Biochemist: The target is a DUF6292 domain-containing protein from Actinoplanes, possibly just one domain of it: MTPWEYLRAVAEALEAAGVAVADWRADDDEGWIPFDRARPSAVTWDYDQAGLGWSAQTGWYLLLITSPGRRVSRPLPATATAEPSVVVAAVLDCR

The starting binder is a nanobody, numbered sequentially along its chain: EVQLVESGGGVVQPGGSLRLSCVASRIIVEDSIIAWYRQTPGNQRDWLATINPLGTLSYADSVKGRFTVSRDNAKNTVYLQMNSLRPEDTALYYCRDKLDDYWGQGTLVTVSS

A model of the two together, with the target as the first chain:
């Protein structure tokens, strides 16, 4: 499974679980799934940007940004090859 | 609008070293996914190295062990340290903000005897 196919599967699982996502992008090294702030979602945060990062080396992480100067970047308990359902559970537990 | 400005390119002999800088405005580099690419004429841009918000560093196999990406958050700058340079490293080098998908204008590196 390519990183693009994998991130697509995770984005689809997030949508199926009620987490609104705006897009997905993936390269061999790093991927990004921004949350869609324009739609109702099972998870929301009071930040200007929010989404999931994926590192091929270290796995999934949450990124929440308010410019300037407020951010949360923290690893999620989901490895780079975790099943999409595991990633979804990790995101819902961060609520 | 995001702006990225590369600098530090130049002419160097094989085996030499250069340090490239990518200075950002309108974003905080610590909060973003910043990557370096290079391009030779007639070819697509090749990914070289990435630093992400967790501080995770990633490298293409072709440069692993010779190139190092780092970040100075106080200066809002990402660096590419290039050691053991070879003629095939001659290229235009770009930095990219992968979160917002912006590119710099590039800085030229020429490795020749």
């Amino acid at each position: 499974m390519t990183p693009w196919e994998y991130l697509r599967a995770v984005a689809e699982a997030l949508e199926a679980a009620g987490v609104a996502v705006a897009d997905w992008r993936a390269d061999d090294d790093e991927g990004w799934i921004p949350f869609d702030r324009a739609r109702p979602s099972a998870v929301t945060w009071d930040y200007d940007q929010a989404g999931l990062g994926w590192s091929a080396q270290t796995g999934w992480y949450l990124l929440l940004i308010t410019s300037p100067g407020r951010r949360v970047s923290r690893p999620l308990p989901a490895t780079a090859t975790a099943e999409p359902s595991v990633v979804v559970a990790a995101v819902l537990d961060c609520r | 609008e995001v702006q990225l400005v590369e600098s530090g390119g130049g002419v160097v002999q094989p085996g030499g070293s250069l340090r490239l800088s990518c200075v950002a405005s309108r974003i905080i580099v610590e909060d973003s996914i910043i990557a370096w690419y290079r391009q030779t004429p007639g070819n697509q841009r090749d990914w070289l190295a990435t630093i992400n918000p967790l501080g995770t560093l990633s490298y293409a196999d072709s440069v692993k062990g010779r190139f190092t990406v780092s970040r100075d958050n106080a200066k809002n700058t990402v660096y590419l340290q290039m050691n053991s340079l070879r003629p095939e490293d001659t290229a235009l080098y770009y930095c990219r903000d992968k979160l917002d998908d912006y590119w710099g204008q590039g800085t030229l590196v020429t490795v020749s005897s």

Where do they meet?

Structural biologist: All structures and binding effects here are predicted, not measured. The nanobody covers several strands and the loops beside them. CDR1 pairs acidic side chains with the target's Arg71, CDR2 lies against its Glu30, Gln57, Tyr61 and Leu63, and CDR3 reaches its Arg25, Asp27, Asp29, Trp32 and Gln49. This design is our first baseline.

Biochemist: What does L57R do in CDR2?

Structural biologist: The modelled interaction is essentially unchanged, so the baseline stays. Leucine and arginine both hydrogen-bond to the target's Gln57 through the backbone, which probably explains why the side chain matters little.

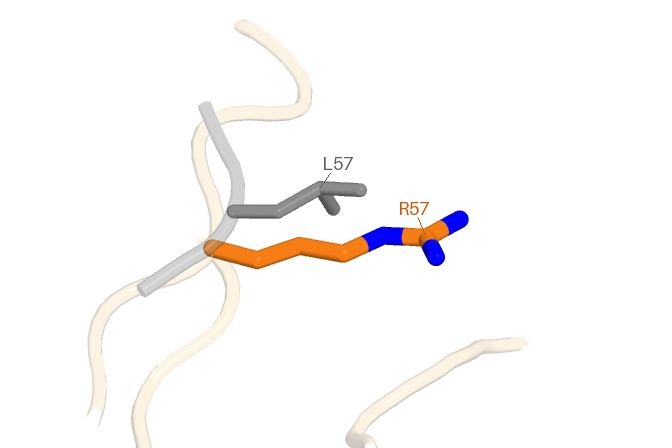
L57R, with no target residue near enough to draw; close-ups show old side chains in gray, new ones in orange and target residues in blue. Dashes in these pictures mark polar contacts in a single prediction; the text goes by what most predictions agree on, which may be fewer bonds.

Biochemist: And N52L+P53N, in the same loop?

Structural biologist: The modelled interaction gets much weaker, with no reliable binding mode. In the baseline, the binder's Asn52 hydrogen-bonds to the target's Glu30, and its Pro53 rests on the target's Tyr61 and Leu63. Leucine cannot make that side-chain bond, and asparagine brings polarity to a hydrophobic patch. Either could be responsible.

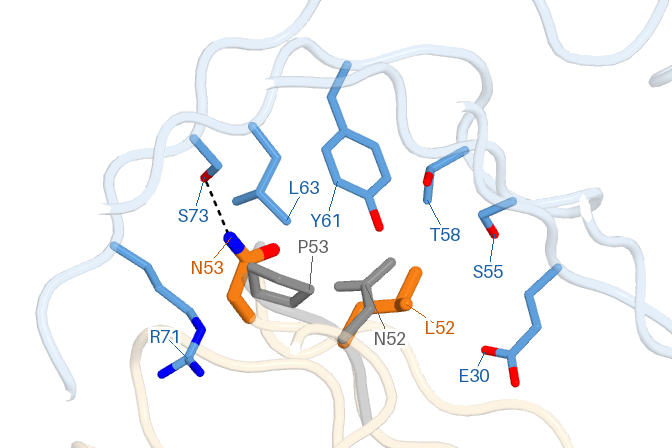
N52L+P53N, with target residues including Glu30, Tyr61, Leu63 and Arg71.

Biochemist: How about P53A+L99I, spanning CDR2 and CDR3?

Structural biologist: This strengthens the modelled interaction and becomes the baseline. The binder's Ala53 gives up proline's contact with the target's Tyr61 but keeps Leu63 and a backbone hydrogen bond to Arg71. Its Ile99 still touches the target's Trp32 and bonds to Arg25 through the backbone, while trading Leu63 for Ile65. Both residues remain nonpolar and may simply fit better, though their contributions cannot be separated.

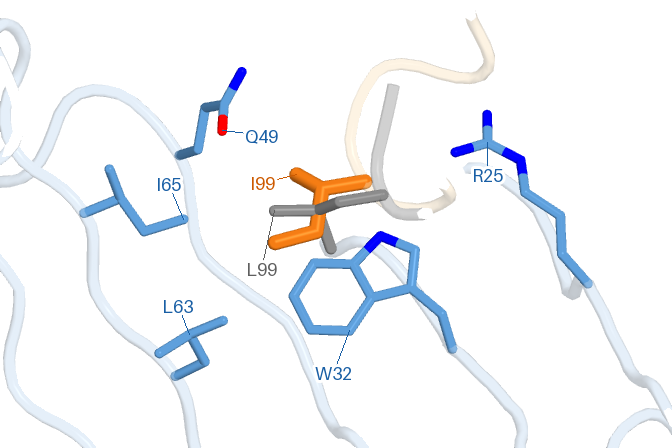
L99I, with the target's Arg25, Trp32, Gln49, Leu63 and Ile65.

Biochemist: What happens with I33T in CDR1?

Structural biologist: It weakens the modelled interaction sharply. The binder's Ile33 lies against the target's Trp32, whereas threonine touches the target's Glu30 and hydrogen-bonds to Tyr61. The framework also loses contacts with the target's Asp27. A new polar bond apparently cannot replace hydrophobic contact with the tryptophan.

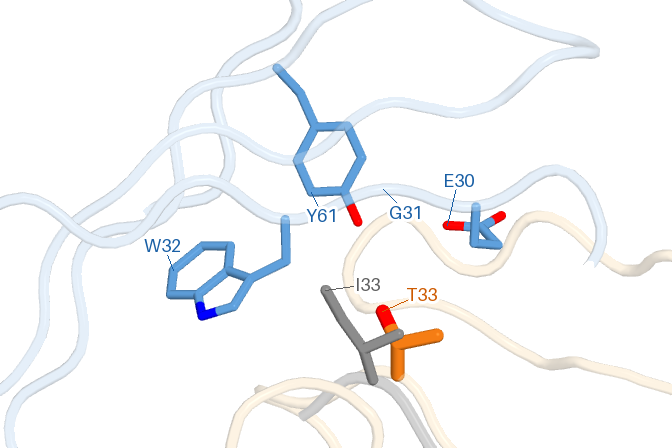
I33T, with the target's Glu30, Gly31, Trp32 and Tyr61.

Biochemist: And L54V in CDR2?

Structural biologist: The modelled interaction becomes far weaker. Both side chains touch the target's Tyr61, so the local contacts do not explain it. Farther away, CDR3 loses packing against the target's Arg25, Trp32 and Ile65. Perhaps the shorter, beta-branched valine changes how the whole nanobody sits.

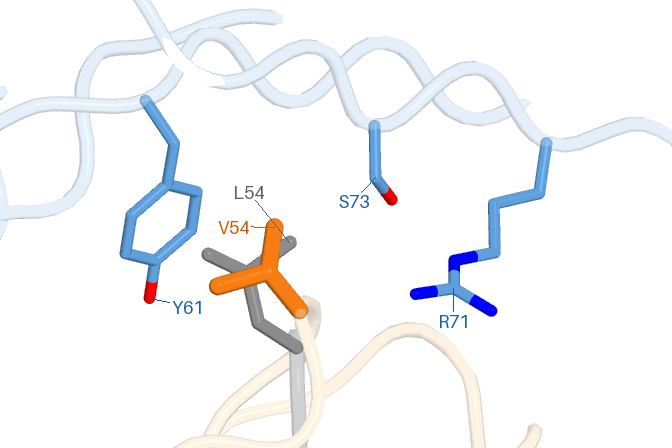
L54V, with the target's Tyr61, Arg71 and Ser73.

Biochemist: What about T56N, two residues along?

Structural biologist: That gives a much weaker modelled interaction. The binder's Thr56 sits against the target's Gln57, but asparagine hydrogen-bonds to the target's Thr58 instead. The binder's Leu57 and Ser58 both lose their hydrogen bonds to Gln57, so the new partner seems to come at the expense of the neighbouring network.

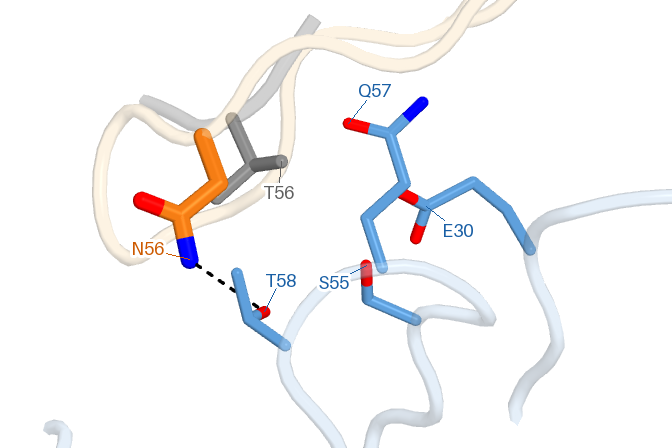
T56N, with the target's Glu30, Ser55, Gln57 and Thr58.

Biochemist: How does L54N+S58T fare?

Structural biologist: The modelled interaction weakens greatly, and the nanobody cannot be placed with confidence. Asparagine replaces the binder's hydrophobic Leu54 beside the target's Tyr61. The binder's Ser58 hydrogen-bonds to the target's Glu30 and Gln57; threonine keeps the hydroxyl, but its methyl may crowd them. Neither mutation can be singled out.

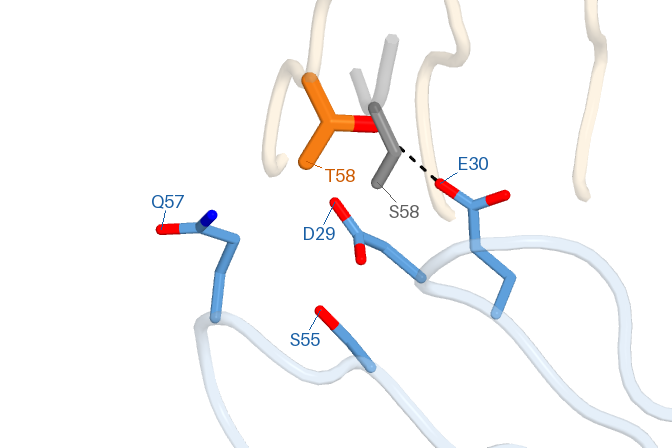
S58T, with the target's Asp29, Glu30, Ser55 and Gln57.

Biochemist: Back in CDR1, what does I33Y do?

Structural biologist: It makes the modelled interaction far weaker and leaves the binding mode uncertain. Tyrosine may be too bulky for the space isoleucine fills beside the target's Trp32. Taken with threonine, this suggests that both size and hydrophobicity matter there.

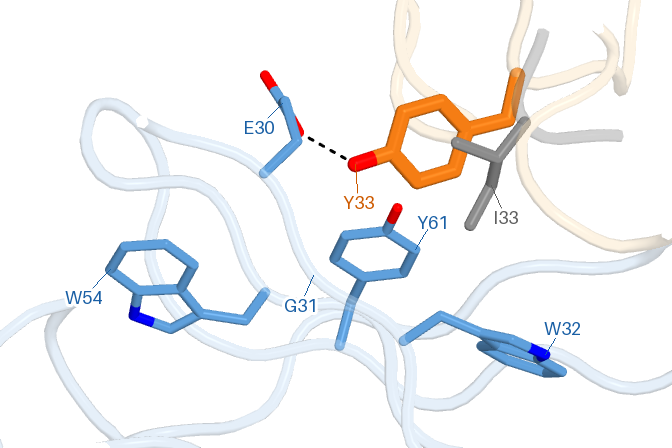
I33Y, with target residues including Glu30, Trp32, Trp54 and Tyr61.

Biochemist: And N52V+I99Y?

Structural biologist: Here the modelled interaction is much weaker, and no dependable complex emerges. Valine removes the amide through which the binder's Asn52 can bond to the target's Glu30. Tyrosine puts a large ring where the binder's Ile99 meets the target's Trp32 and Ile65. Lost bonding, crowding or both could account for it.

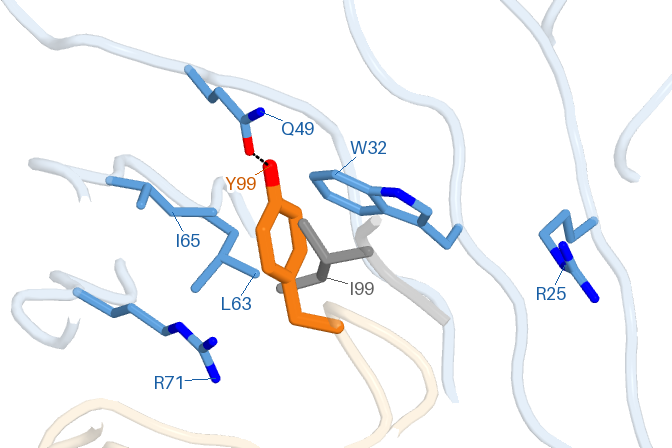
I99Y, with target residues including Trp32, Gln49, Leu63 and Ile65.

Biochemist: What comes of A53V?

Structural biologist: A large weakening of the modelled interaction. Valine touches the target's Tyr61 as well as Leu63, but alanine's backbone hydrogen bond to Arg71 disappears. Proline touches both residues and keeps that bond, so the trouble may be valine's branched shape displacing the backbone.

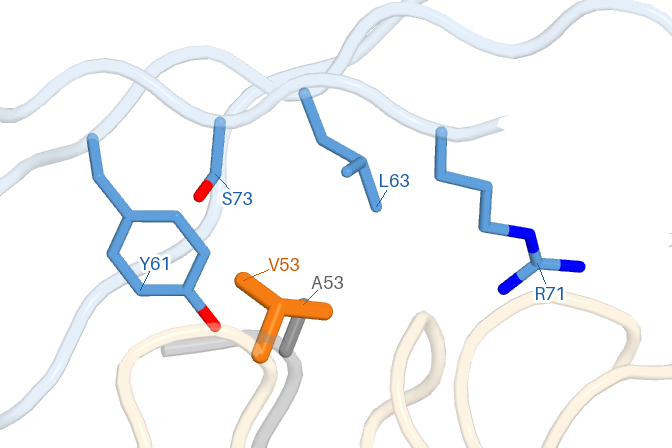
A53V, with the target's Tyr61, Leu63, Arg71 and Ser73.

Biochemist: How about S58G+K98W, in CDR2 and CDR3?

Structural biologist: The modelled interaction ends up far weaker. Glycine loses serine's hydrogen bonds to the target's Glu30 and Gln57, and only grazes Gln57. Tryptophan spreads over the target from Arg25 to Trp32, but lacks lysine's salt bridge to Asp27. The binder's Ile99 also loses its backbone bond to Arg25. Broader packing does not appear to offset these losses, whichever matters most.

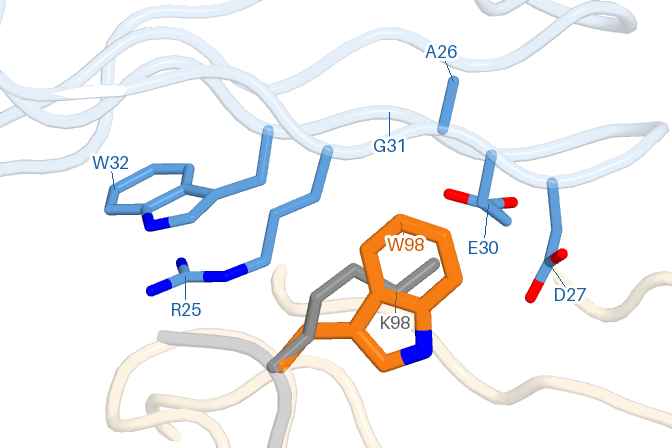
K98W, with the target's Arg25, Ala26, Asp27, Glu30, Gly31 and Trp32.

Biochemist: And K98S+D100Y, both in CDR3?

Structural biologist: The modelled interaction gets stronger, making this the baseline. The binder's Ser98 retains only the backbone bond to the target's Arg25, so the salt bridge to Asp27 is dispensable in this combination. Its Tyr100 lies against the target's Gln49, replacing aspartate's hydrogen bond, and its Ile99 now reaches Gln49 too. Packing there may be worth more than burying charged groups, but the gain belongs to the pair.

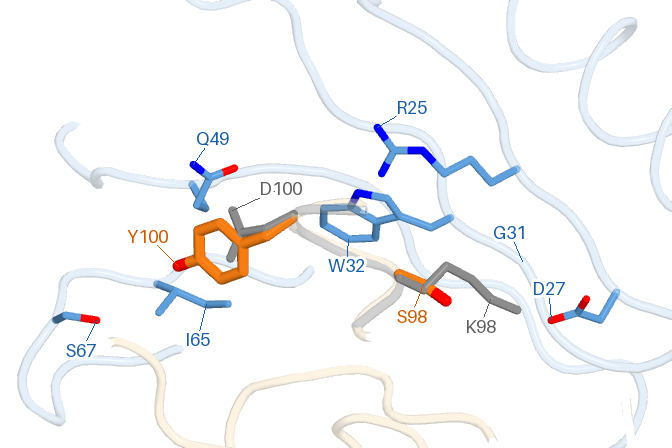
K98S+D100Y, with target residues including Arg25, Asp27, Trp32 and Gln49.

Biochemist: What does I28V+I33F do in CDR1?

Structural biologist: It leaves the modelled interaction much weaker, without a trustworthy placement. Valine shortens the binder's Ile28, which touches the target's Pro68, and phenylalanine replaces the isoleucine beside the target's Trp32. The result fits the idea that a ring is too large at binder position 33, although I28V could contribute.

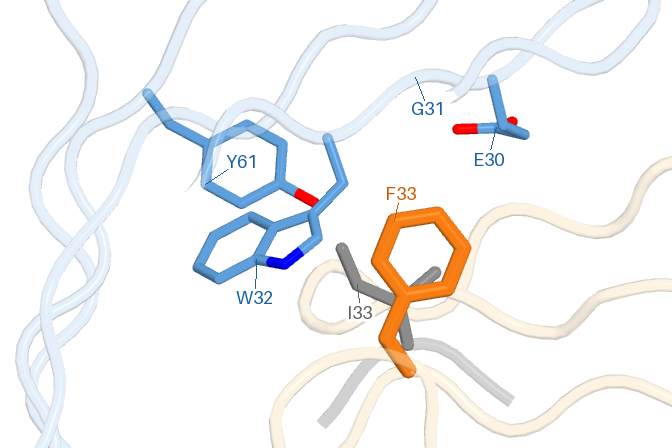
I33F, with the target's Glu30, Gly31, Trp32 and Tyr61.

Biochemist: And S58T+I99R?

Structural biologist: The modelled interaction is weakened severely, and the nanobody's position is unresolved. Threonine again alters the serine bonded to the target's Glu30 and Gln57. Arginine brings a long, charged side chain to where isoleucine contacts the target's Trp32, Gln49 and Leu63, near its positive Arg25. That looks unfavorable, but the effects are entangled.

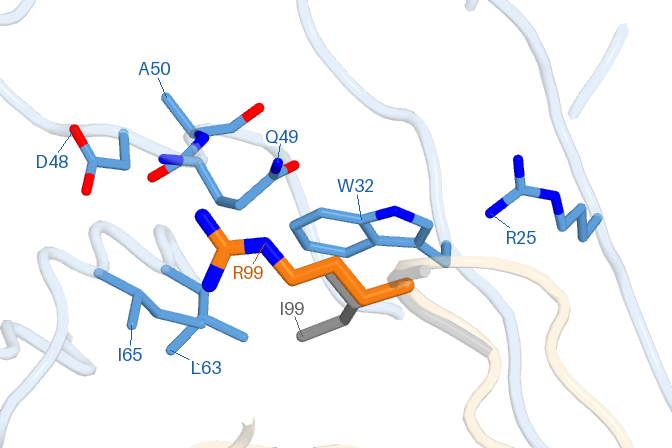
I99R, laid onto the earlier design's pose, with target residues including Arg25, Trp32, Gln49 and Leu63.

Biochemist: What about N52S+S58N, which swaps two CDR2 residues?

Structural biologist: A far weaker modelled interaction follows, with no convincing arrangement of the chains. The binder's Asn52 and Ser58 both hydrogen-bond to the target's Glu30. The replacements are still polar, but one is shorter and the other longer, suggesting that these bonds depend on precise reach.

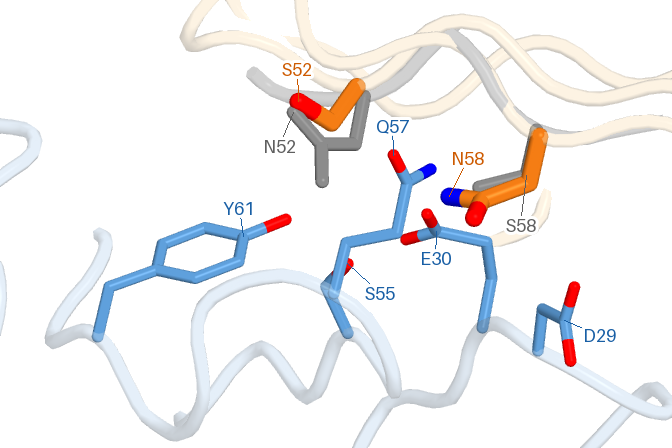
N52S+S58N, laid onto the earlier design's pose, with target residues including Glu30, Gln57 and Tyr61.

Biochemist: And S98V in CDR3?

Structural biologist: With valine the modelled interaction grows stronger, and the mutation is kept. It preserves the backbone hydrogen bond to the target's Arg25 and adds packing against that residue. Arginine's hydrocarbon stem can partner a small hydrophobic side chain, which plausibly explains the gain despite lost contacts with the target's Pro68 and Pro75.

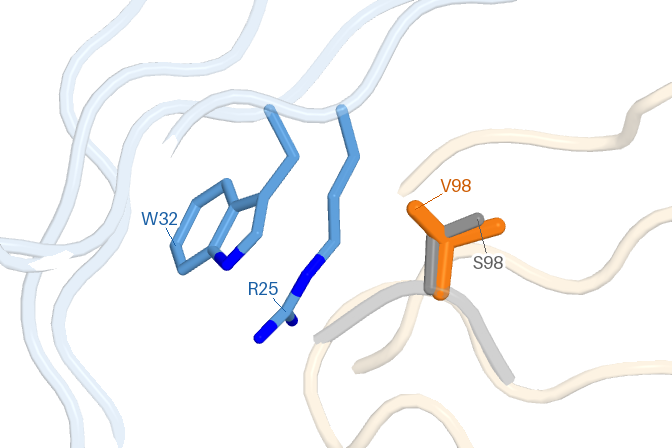
S98V, with the target's Arg25 and Trp32.

Biochemist: Which design is best overall?

Structural biologist: That one, carrying P53A+K98V+L99I+D100Y relative to the start. Its modelled interaction is far stronger than the starting design's, and its interface is confidently predicted: EVQLVESGGGVVQPGGSLRLSCVASRIIVEDSIIAWYRQTPGNQRDWLATINALGTLSYADSVKGRFTVSRDNAKNTVYLQMNSLRPEDTALYYCRDVIYDYWGQGTLVTVSS

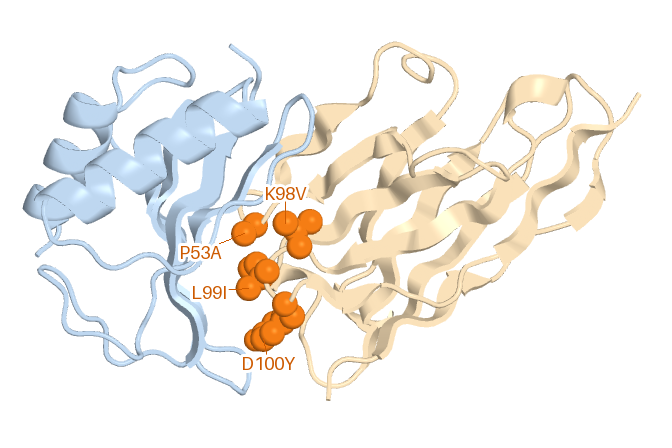
The final complex, with the target in pale blue, the binder in pale orange and side chains that differ from the start as orange spheres.

Biochemist: So what does this target want from a binder?

Structural biologist: The predictions favor closely fitted nonpolar side chains on its strands. The binder's Ile33 and Ile99 contact the target's Trp32, its Ala53 meets Leu63, and its Leu54 meets Tyr61. In CDR3, they favor a compact valine at 98 against the target's Arg25, with backbone bonds from 98 and 99. Tyrosine at 100 suits the target's Gln49, though it only appears as a mutation alongside K98S.

They also favor preserving the polar network that the binder's Asn52, Thr56, Ser58 and the backbone of 57 form around the target's Glu30 and Gln57, although the evidence for 52 and 58 comes from paired mutations. The binder's Asp31 keeps its salt bridge to the target's Arg71, and the framework's Tyr37 and Trp47 cover the acidic loop around the target's Asp27.

In the binder, the predictions argue against threonine or aromatic rings at 33, valine at 53 or 54, asparagine at 56 and, less certainly, bulky or charged residues at 99. Above all, they disfavor gaining a contact at the cost of established hydrogen bonds around the target's Glu30 and Gln57.